The target is Toxin, a bacterial protein; the sequence shown may be one domain of it.

Target: MPKYILSTEAQNSLKGIQKFSKENFGKNRTKLYLEELRKQLKALAENPSLGVVREDLKVGFYSHFTGSHTIYYRIPPEYIDIIDVLHQSMDPSRHISN

Starting binder, a minibinder and the first reference: MKELIKKLVRQFFVLQDIFGDDDPEDIVDVFNEIVYIYFNGSPSTREYILKSIKEIEKEYPVPVAERVKSRLKKLGLKVD

This is the structural model for those sequences.
């Protein structure tokens, strides 16, 4: 069983981050950035307590700030459920609703 | 179960598309879970995995889709 599972929204967000970063910073820098983001997803799955409670968004929701993006997640048994990955400038209440 | 299967198949595709050259542990974990479900599931579960691959591959470049399918075929999944 994988330790984190990406929602459809989170998967689309990762693809969007890749596209934007390639267009603005090039392939090599984008690969390094996305690799770092992936390492943060893995670290969070290994220690879900790194994040903070976000009941203002929905009961059972958490967030973890990684510098440029914030990871939003739930903690079911055995894995973490990645709700979305949003740039730090974005308002989660406009992007995380169901 | 069907939503989880579809999420796992999509996750393998997106991680293969973004990170496929490196094969990190968390990508391998998704791959292994798909293989496990295929061989330990019902015939309808296996058909749903294959259907999901067929639907999702259309969202990705042909080289990515062929790489995903080739990896699954090597483990004995009946992927077209």
């Amino acid at each position: 069983m994988p330790k984190y599972i990406l929602s459809t929204e989170a998967q689309n967000s990762l693809k969007g981050i890749q596209k934007f970063s390639k267009e603005n910073f090039g392939k090599n820098r984008t690969k390094l950035y996305l690799e770092e983001l992936r390492k943060q997803l893995k670290a969070l799955a290994e220690n879900p307590s790194l994040g903070v409670v976000r009941e203002d968004l929905k009961v059972g929701f958490y967030s973890h700030f990684t510098g440029s993006h914030t990871i939003y997640y739930r903690i079911p048994p055995e894995y973490i459920d990645i709700i979305d990955v949003l740039h730090q400038s974005m308002d989660p209440s406009r992007h995380i609703s169901n | 179960m069907k939503e989880l299967i579809k999420k796992l198949v999509r996750q393998f595709f997106v991680l293969q598309d973004i990170f496929g050259d490196d094969d990190p542990e968390d990508i391998v974990d998704v791959f292994n879970e798909i293989v496990y479900i295929y061989f330990n599931g019902s015939p309808s579960t296996r058909e749903y995995i294959l259907k999901s691959i067929k639907e999702i591959e259309k969202e990705y470049p042909v080289p990515v889709a062929e790489r995903v399918k080739s990896r699954l075929k090597k483990l004995g999944l009946k992927v077209d």

Structures and binding outcomes alike are computed from modelled complexes of target and binder; none is measured.

Problem: Phe19, on the binder's first helix, packs on target Leu34 and Arg38. What verdict would you give Phe19 to Leu for binding the target?

Solution: Strongly unfavourable; predicted binding falls a long way, and the starting design stays the reference. The model finds no dependable placement for Leu19, so its contacts can't be read. Leucine is greasy but has no ring, and the likely loss is the flat aromatic face against Leu34 and Arg38.

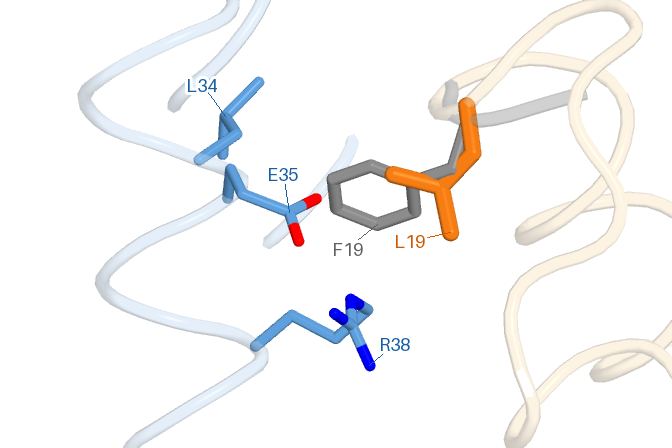
Phe19 to Leu, laid onto the earlier design's pose, with target Leu34, Glu35 and Arg38; the old side chain is gray, the new one orange and the target's residues blue. Dashes in these pictures mark polar contacts in a single prediction; the discussion ignores those that don't recur across predictions.

Problem: Glu25, at the start of the binder's second helix, forms a salt bridge with target Lys42. Suppose Glu25 to Ser were present. Would this binder become a poorer binder of the target?

Solution: No, a better one, by prediction, and this design becomes the reference. Ser25 hydrogen-bonds to Lys42 in place of the salt bridge. Trading a charge pair for a hydrogen bond doesn't obviously explain a gain, so the contacts leave the reason open.

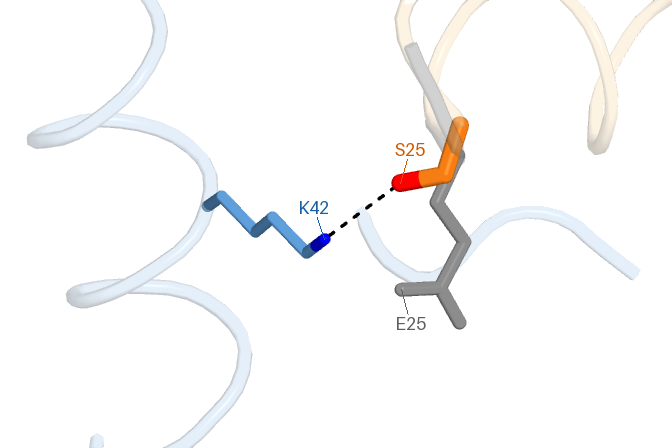
Glu25 to Ser, with target Lys42.

Problem: Two mutations arrive together. Phe19, packed on target Leu34, Glu35 and Arg38, becomes Ile, and Ser25, hydrogen-bonded to target Lys42, becomes Glu again. What's the binding outcome of Phe19 to Ile with Ser25 to Glu?

Solution: A large predicted reduction; the reference stands. Neither new residue is placed reliably. Glu25 was tolerated in the starting design, so the suspicion falls on Ile19, which, like leucine, lacks an aromatic ring. The pair isn't separated, though.

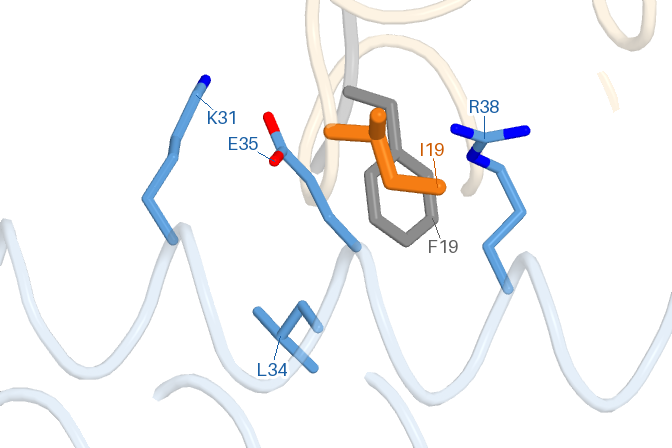
Phe19 to Ile, with target Lys31, Leu34, Glu35 and Arg38.

Problem: Glu33, on the binder's second helix, packs on target Met1 and Pro2, and its side chain hydrogen-bonds to the backbone of Met1. Tyr48, on the third helix, has no steady target contact. What verdict would you give Glu33 to Leu with Tyr48 to Glu for binding the target?

Solution: Unfavourable; predicted binding goes down, and the reference is kept. Leu33 still packs on Pro2 but loses Met1, while Glu48 touches nothing steadily. Binder Leu4 and Leu8 also lose their packing on Met1 and Pro2. Leucine has no polar group to replace glutamate's hydrogen bond, which probably contributes.

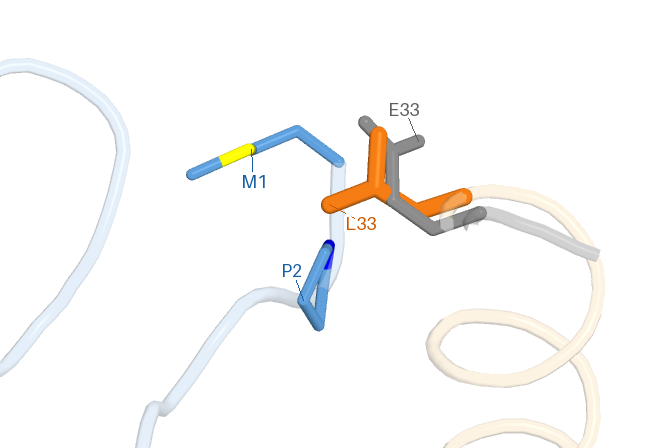
Glu33 to Leu, with target Met1 and Pro2.

Problem: The binder's Gln11, mid-helix 1, packs on target Ile5 and Leu6 and hydrogen-bonds through its side chain to the backbone of target Tyr4 and Leu6. Glu33 holds target Met1 and Pro2 as before. Suppose Gln11 to Leu and Glu33 to Ile were present. Would this binder become a poorer binder of the target?

Solution: Yes, a much poorer one, by prediction, and the reference is unchanged. Neither replacement has a trustworthy position. Both swap a polar side chain for a purely greasy one, so lost hydrogen bonds are a fair inference, but the two can't be weighed separately.

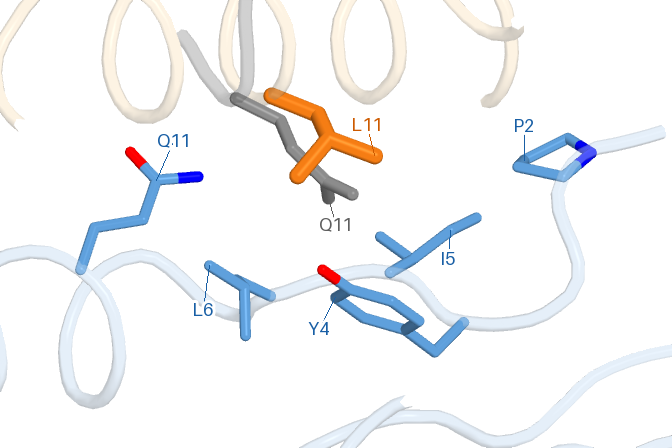
Gln11 to Leu, with target Pro2, Tyr4, Ile5, Leu6 and Gln11.

Problem: Three mutations come at once. On helix 1, Leu8 packs on target Pro2, and Val14 packs on target Gln11 and Lys15; on helix 2, Glu33 grips Met1 and Pro2. What's the binding outcome of Leu8 to His, Val14 to Glu and Glu33 to Asn?

Solution: A predicted reduction, so the reference stays. His8 packs on Pro2 and Ile5 and hydrogen-bonds to the backbone of Pro2; Glu14 hydrogen-bonds to target Gln11; Asn33 packs on Pro2 and hydrogen-bonds to Arg38. The binder also sits differently on the target. New polar contacts evidently don't make up for what is lost, but no single mutation can be blamed.

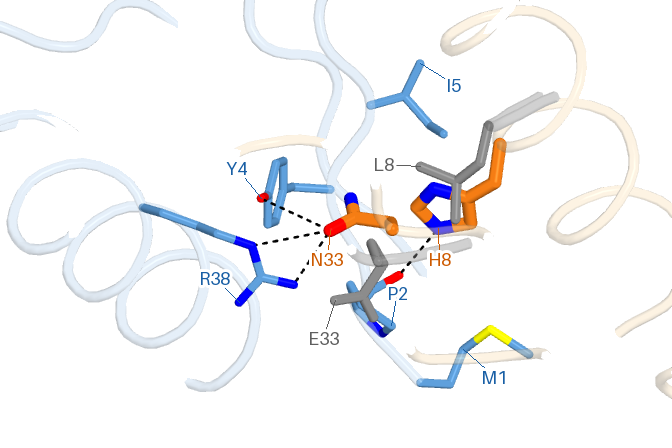
Glu33 to Asn and Leu8 to His, with the old binder laid onto the new pose and target Met1, Pro2, Tyr4, Ile5 and Arg38.

Problem: Leu4, near the start of helix 1, packs on target Met1; Val14 packs on target Gln11 and Lys15; Pro24, in the loop after the helix, packs on target Arg38. What verdict would you give Leu4 to Asp, Val14 to Asp and Pro24 to Thr for binding the target?

Solution: Strongly unfavourable; predicted binding drops far, and the reference holds. None of the three new residues is confidently placed. Two greasy side chains become charged, which probably costs packing, though the share of each mutation is unknown.

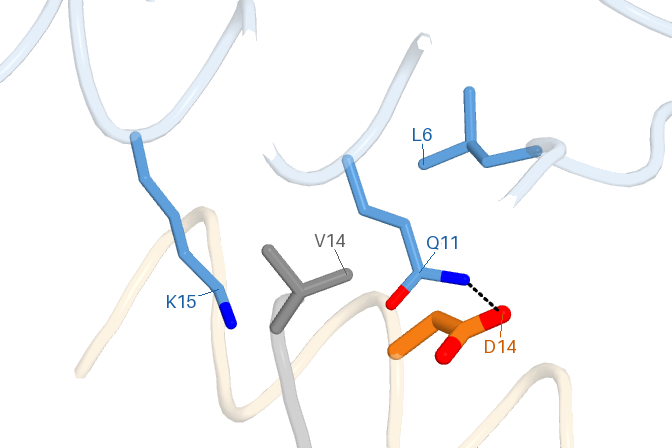
Val14 to Asp, with target Leu6, Gln11 and Lys15.

Problem: The binder's Gln11 hydrogen-bonds to the backbone of target Tyr4 and Leu6 and packs on Ile5 and Leu6. Asp22, in the loop, pairs with target Lys31 but lies near the like-charged Glu35. Asp26, on helix 2, forms a salt bridge with target Arg38, packs on it and on Tyr4, and hydrogen-bonds to Tyr4. Suppose Gln11 to His, Asp22 to Glu and Asp26 to Lys were present. Would this binder become a poorer binder of the target?

Solution: Yes, far poorer, by prediction; the reference remains. The new contacts can't be trusted. Lys26 would set a positive charge where Arg38 is already positive, a plausible part of the damage, but the other two changes may matter as well.

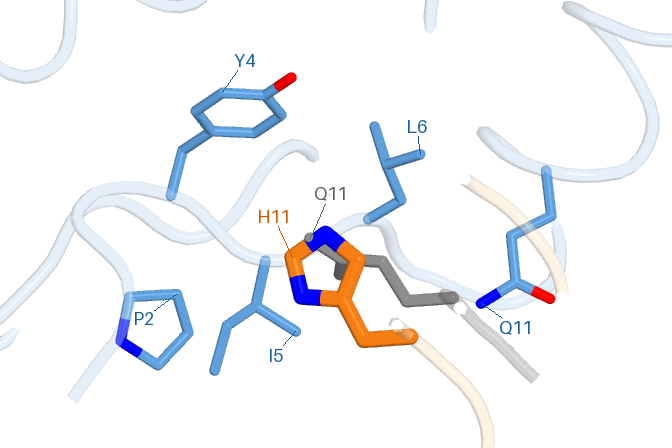
Gln11 to His, with target Pro2, Tyr4, Ile5, Leu6 and Gln11.

Problem: Lys7, on helix 1, makes only slight contact with target Ile5 and Gln11. Tyr60, in a loop, packs on target Lys15. What's the binding outcome of Lys7 to Arg with Tyr60 to Asp?

Solution: A predicted improvement, and this design becomes the reference. Arg7 forms a salt bridge with target Asp81 and hydrogen-bonds to the backbone of Leu6, while its own backbone hydrogen-bonds to target Gln11. Asp60 forms a salt bridge with Lys15. Opposite charges now meet at both sites, a likely help, though the credit is shared.

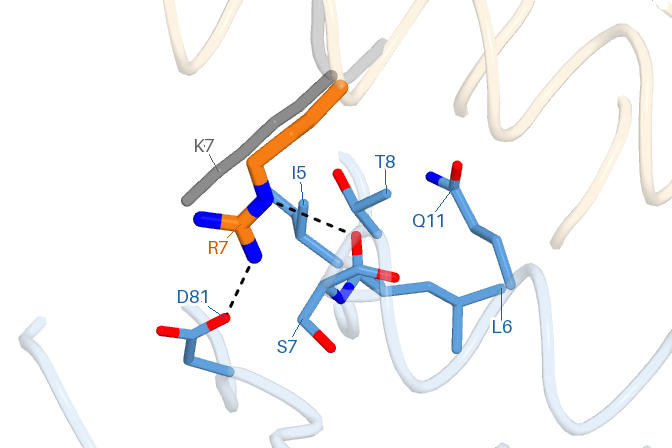
Lys7 to Arg, with target Ile5, Leu6, Ser7, Thr8, Gln11 and Asp81.

Problem: Leu8 now packs on target Pro2 and Ile5. Asp17, further along helix 1, just grazes target Gln18. What verdict would you give Leu8 to Tyr with Asp17 to Asn for binding the target?

Solution: Unfavourable; predicted binding goes down, and the reference stays. Tyr8 packs on the same two residues, and Asn17 grazes Gln18 as before. Binder Asp22 even gains a salt bridge with Lys31, while Asp29 loses its packing on Pro2. Tyrosine's bulk may crowd the site, but the contacts don't settle it.

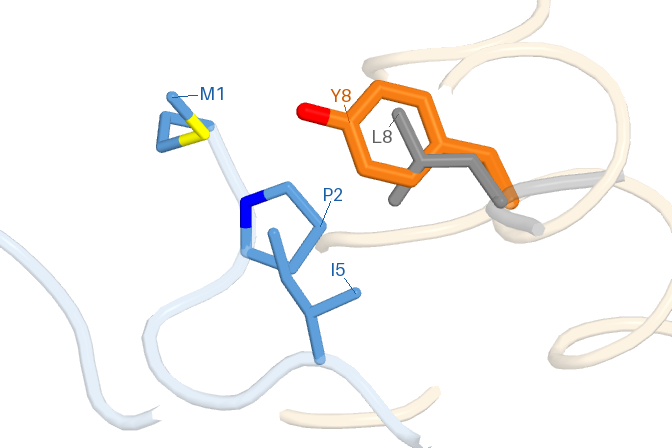
Leu8 to Tyr, with target Met1, Pro2 and Ile5.

Problem: Leu8 packs on target Pro2 and Ile5, and Asp29, on helix 2, packs on Pro2. Suppose Leu8 to Ala and Asp29 to Glu were present. Would this binder become a poorer binder of the target?

Solution: Yes, a poorer one, by prediction, so the reference is retained. Ala8 has no steady target contact, probably because it is too small to fill leucine's place. Glu29 hydrogen-bonds to the backbone of Lys3, and Arg7 gains packing on Ser7, but neither rescues the design.

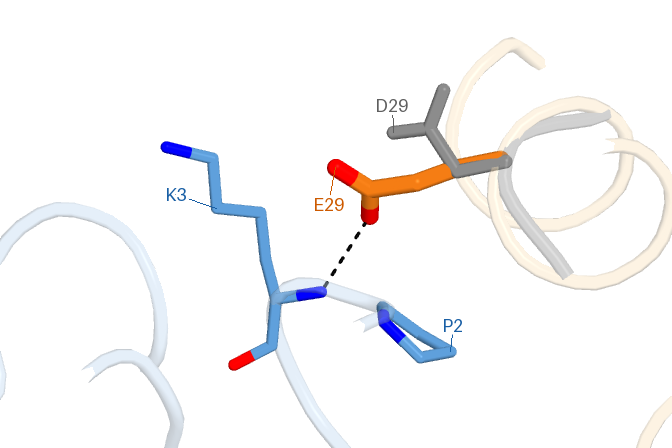
Asp29 to Glu, with target Pro2 and Lys3.

Problem: The binder's Gln11 holds the target's Tyr4 to Leu6 stretch, Ser25 hydrogen-bonds to target Lys42, and Asp60 forms a salt bridge with target Lys15. What's the binding outcome of Gln11 to Thr, Ser25 to Gln and Asp60 to Glu?

Solution: A large predicted reduction; the reference is unchanged. Thr11 keeps Leu6 but loses Tyr4 and Ile5, Gln25 has no steady contact, and Glu60 keeps the salt bridge. Arg7 and Arg10 lose hydrogen bonds too. Threonine is shorter than glutamine, which fits its reduced reach.

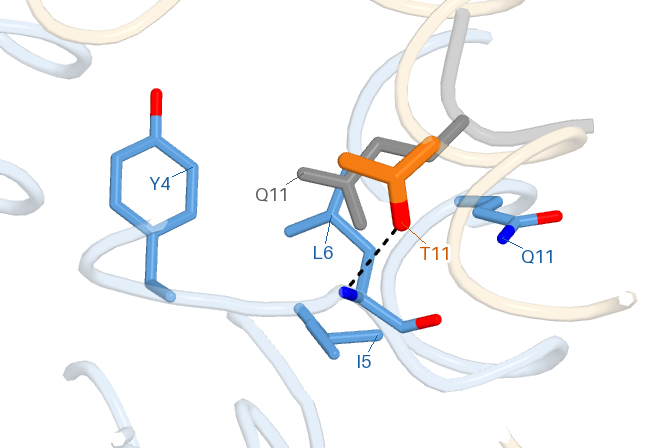
Gln11 to Thr, with target Tyr4, Ile5, Leu6 and Gln11.

Problem: Arg7 pairs with target Asp81 and hydrogen-bonds to the backbone of Leu6, with its own backbone bonded to target Gln11. Glu59, at the end of helix 3, lies at the edge of target Lys15. What verdict would you give Arg7 to Tyr with Glu59 to Arg for binding the target?

Solution: Strongly unfavourable; predicted binding falls sharply, and the reference stands. Tyr7 packs on Ile5 and Ser7 but has no positive charge for Asp81, a likely cost. Arg59 makes no steady contact, and Leu4 and Leu8 lose their packing on Ile5.

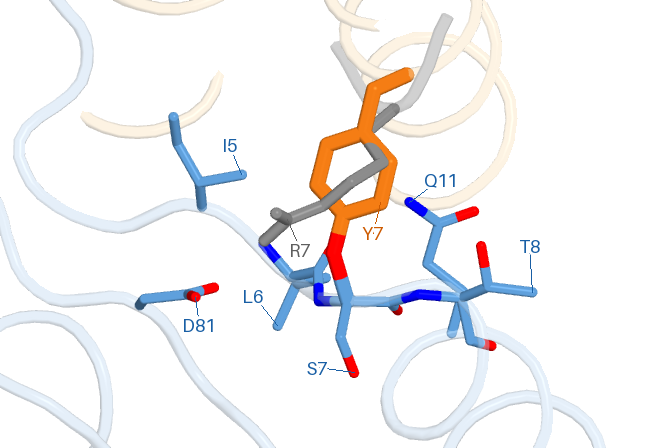
Arg7 to Tyr, with target Ile5, Leu6, Ser7, Thr8, Gln11 and Asp81.

Problem: The binder's Gln11 has its usual hydrogen bonds and packing along target Tyr4, Ile5 and Leu6. Ile18, later on helix 1, packs on target Leu14 and Leu34. Suppose Gln11 to Leu and Ile18 to Leu were present. Would this binder become a poorer binder of the target?

Solution: Yes, much poorer, by prediction, and the reference is kept. Neither leucine is placed with confidence. Leu11 can't form glutamine's side-chain hydrogen bonds, the likelier problem, since Ile18 to Leu keeps a greasy side chain of similar size.

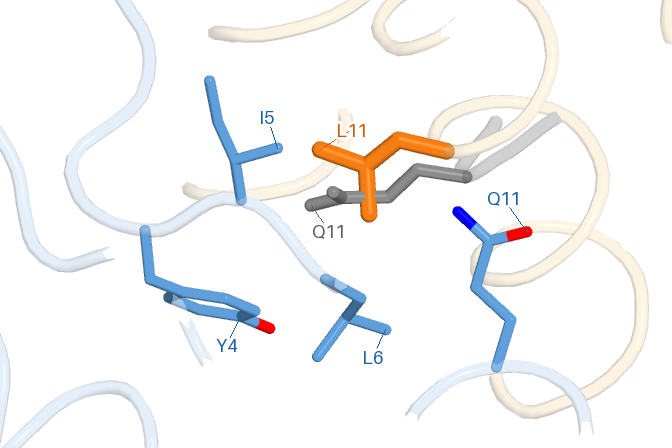
Gln11 to Leu, with target Tyr4, Ile5, Leu6 and Gln11.

Problem: Arg7 and Gln11 of the binder keep the contacts described above, and Asp22 lies near the like-charged target Glu35. What's the binding outcome of Arg7 to Gly, Gln11 to Asn and Asp22 to Gln?

Solution: A large predicted reduction, so the reference stays. No new contact is reliable. Gly7 has no side chain to meet Asp81, and Asn11 is shorter than glutamine; either could hurt, and removing the charge at position 22 doesn't save the design.

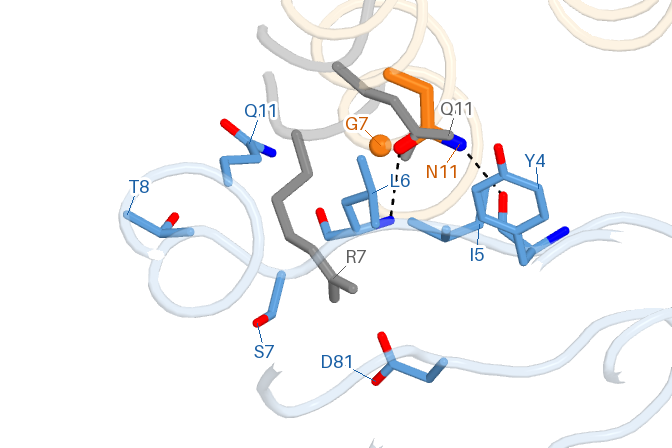
Gln11 to Asn and Arg7 to Gly, with target Tyr4, Ile5, Leu6, Ser7, Thr8, Gln11 and Asp81.

Problem: Arg10, on helix 1, packs on target Gln11 and hydrogen-bonds to Asn12, but lies near the like-charged Lys15. Asp60 forms a salt bridge with Lys15. What verdict would you give Arg10 to Gly with Asp60 to Tyr for binding the target?

Solution: Favourable; predicted binding goes up, and this design becomes the reference. Gly10 only skims Gln11, and Tyr60 packs on Lys15 again. Arg7 adds packing on Ile5 and Ser7 and a hydrogen bond to Ile5's backbone, though Leu4 loses Ile5 and Ser25 loses Lys42. Relief of the repulsion between Arg10 and Lys15 may help, but the two mutations aren't separated.

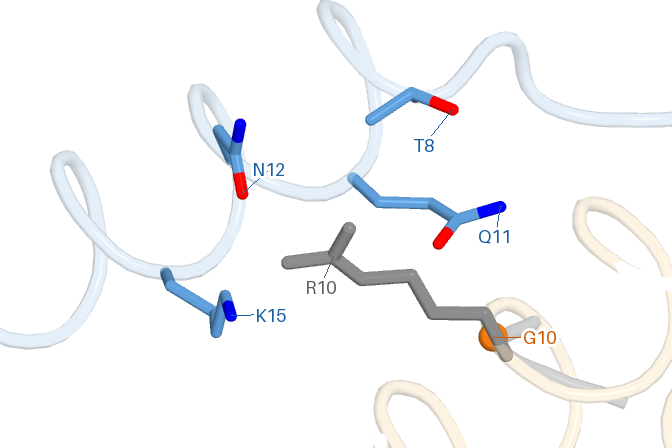
Arg10 to Gly, with target Thr8, Gln11, Asn12 and Lys15.

Problem: Leu15, on helix 1, scarcely meets target Tyr4. Phe19 packs on target Leu34, Glu35 and Arg38. Ile27, on helix 2, has no steady target contact. Suppose Leu15 to Ala, Phe19 to Tyr and Ile27 to Lys were present. Would this binder become a poorer binder of the target?

Solution: No, a better one, by prediction, and it becomes the reference. Tyr19 packs on Leu34 and Arg38 and hydrogen-bonds to Leu34's backbone. Ala15 and Lys27 make no steady contact. Ser25 regains Lys42, while Val14 loses target Gln11 and Asp26 loses Lys42. Tyrosine keeps the ring and adds a polar group, a likely but unisolated benefit.

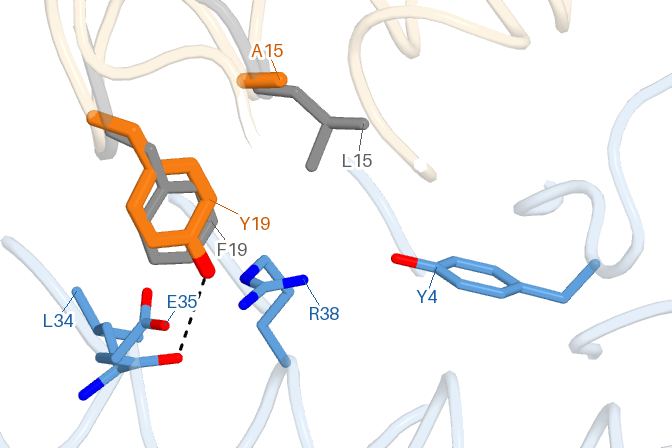
Phe19 to Tyr and Leu15 to Ala, with target Tyr4, Leu34, Glu35 and Arg38.

Problem: Asp26 forms a salt bridge with target Arg38, packs on it and on Tyr4, and hydrogen-bonds to Tyr4. Glu33 holds Met1 and Pro2, and Tyr60 packs on Lys15. What's the binding outcome of Asp26 to Gln, Glu33 to Ile and Tyr60 to Glu?

Solution: A large predicted reduction; the reference stands. Gln26 keeps Tyr4 but loses Arg38, Ile33 packs without the hydrogen bond, and Glu60 forms a salt bridge with Lys15. Asp23 picks up Arg38, yet Pro24 loses it. Neutral glutamine can't replace aspartate's charge, probably one cost among several.

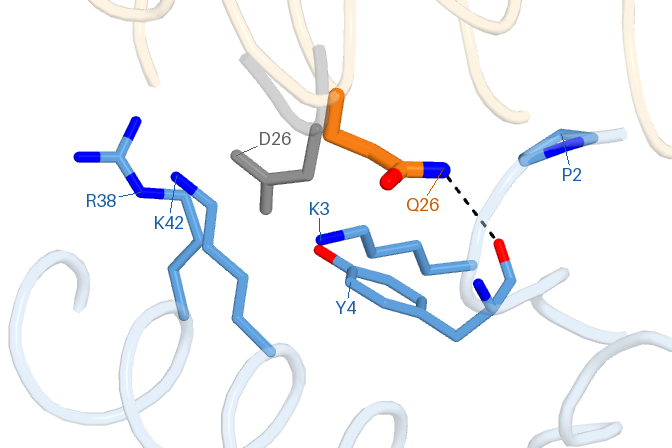
Asp26 to Gln, with target Pro2, Lys3, Tyr4, Arg38 and Lys42.

The best design overall is the one carrying Ala15, Tyr19 and Lys27 along with the earlier gains Arg7, Gly10 and Ser25. It is predicted to bind far better than the starting design.

Final binder: MKELIKRLVGQFFVAQDIYGDDDPSDKVDVFNEIVYIYFNGSPSTREYILKSIKEIEKEYPVPVAERVKSRLKKLGLKVD

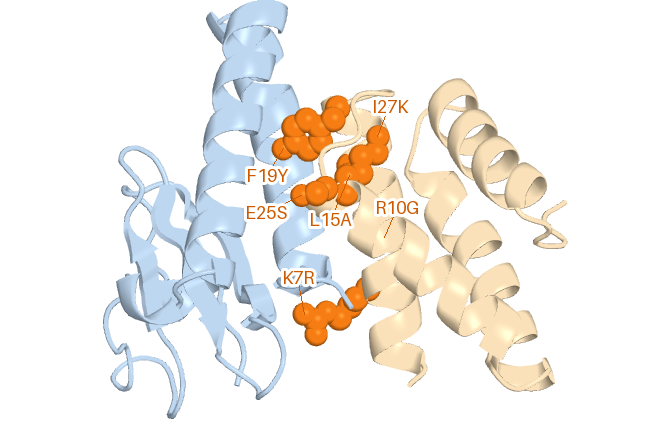
The whole final complex, with the target pale blue, the binder pale orange and the side chains that differ from the start shown as orange spheres.

What does this target want from a binder? The predictions favor an aromatic residue at position 19, against target Leu34 and Arg38: leucine alone fails there, isoleucine fails in company, and tyrosine appears in the best design. They favor glutamine at 11, where leucine, histidine, threonine and asparagine all accompany large losses, though never alone. Arginine suits 7, near target Asp81; tyrosine and glycine there come with large losses.

Keep leucine at 8, since histidine, tyrosine and alanine all appear in weaker designs. Keep glutamate at 33 to hold target Met1, and aspartate at 26 to meet Arg38; their replacements also fail, always alongside other changes. Serine at 25 is favored over glutamate by a direct comparison, although its contact with Lys42 comes and goes. Position 60 is more forgiving: tyrosine and aspartate both occur in improved designs. Avoid acidic residues at 14 and a positive charge at 26, and be wary of one at 10, near Lys15; these last cautions rest on combined mutations and remain tentative.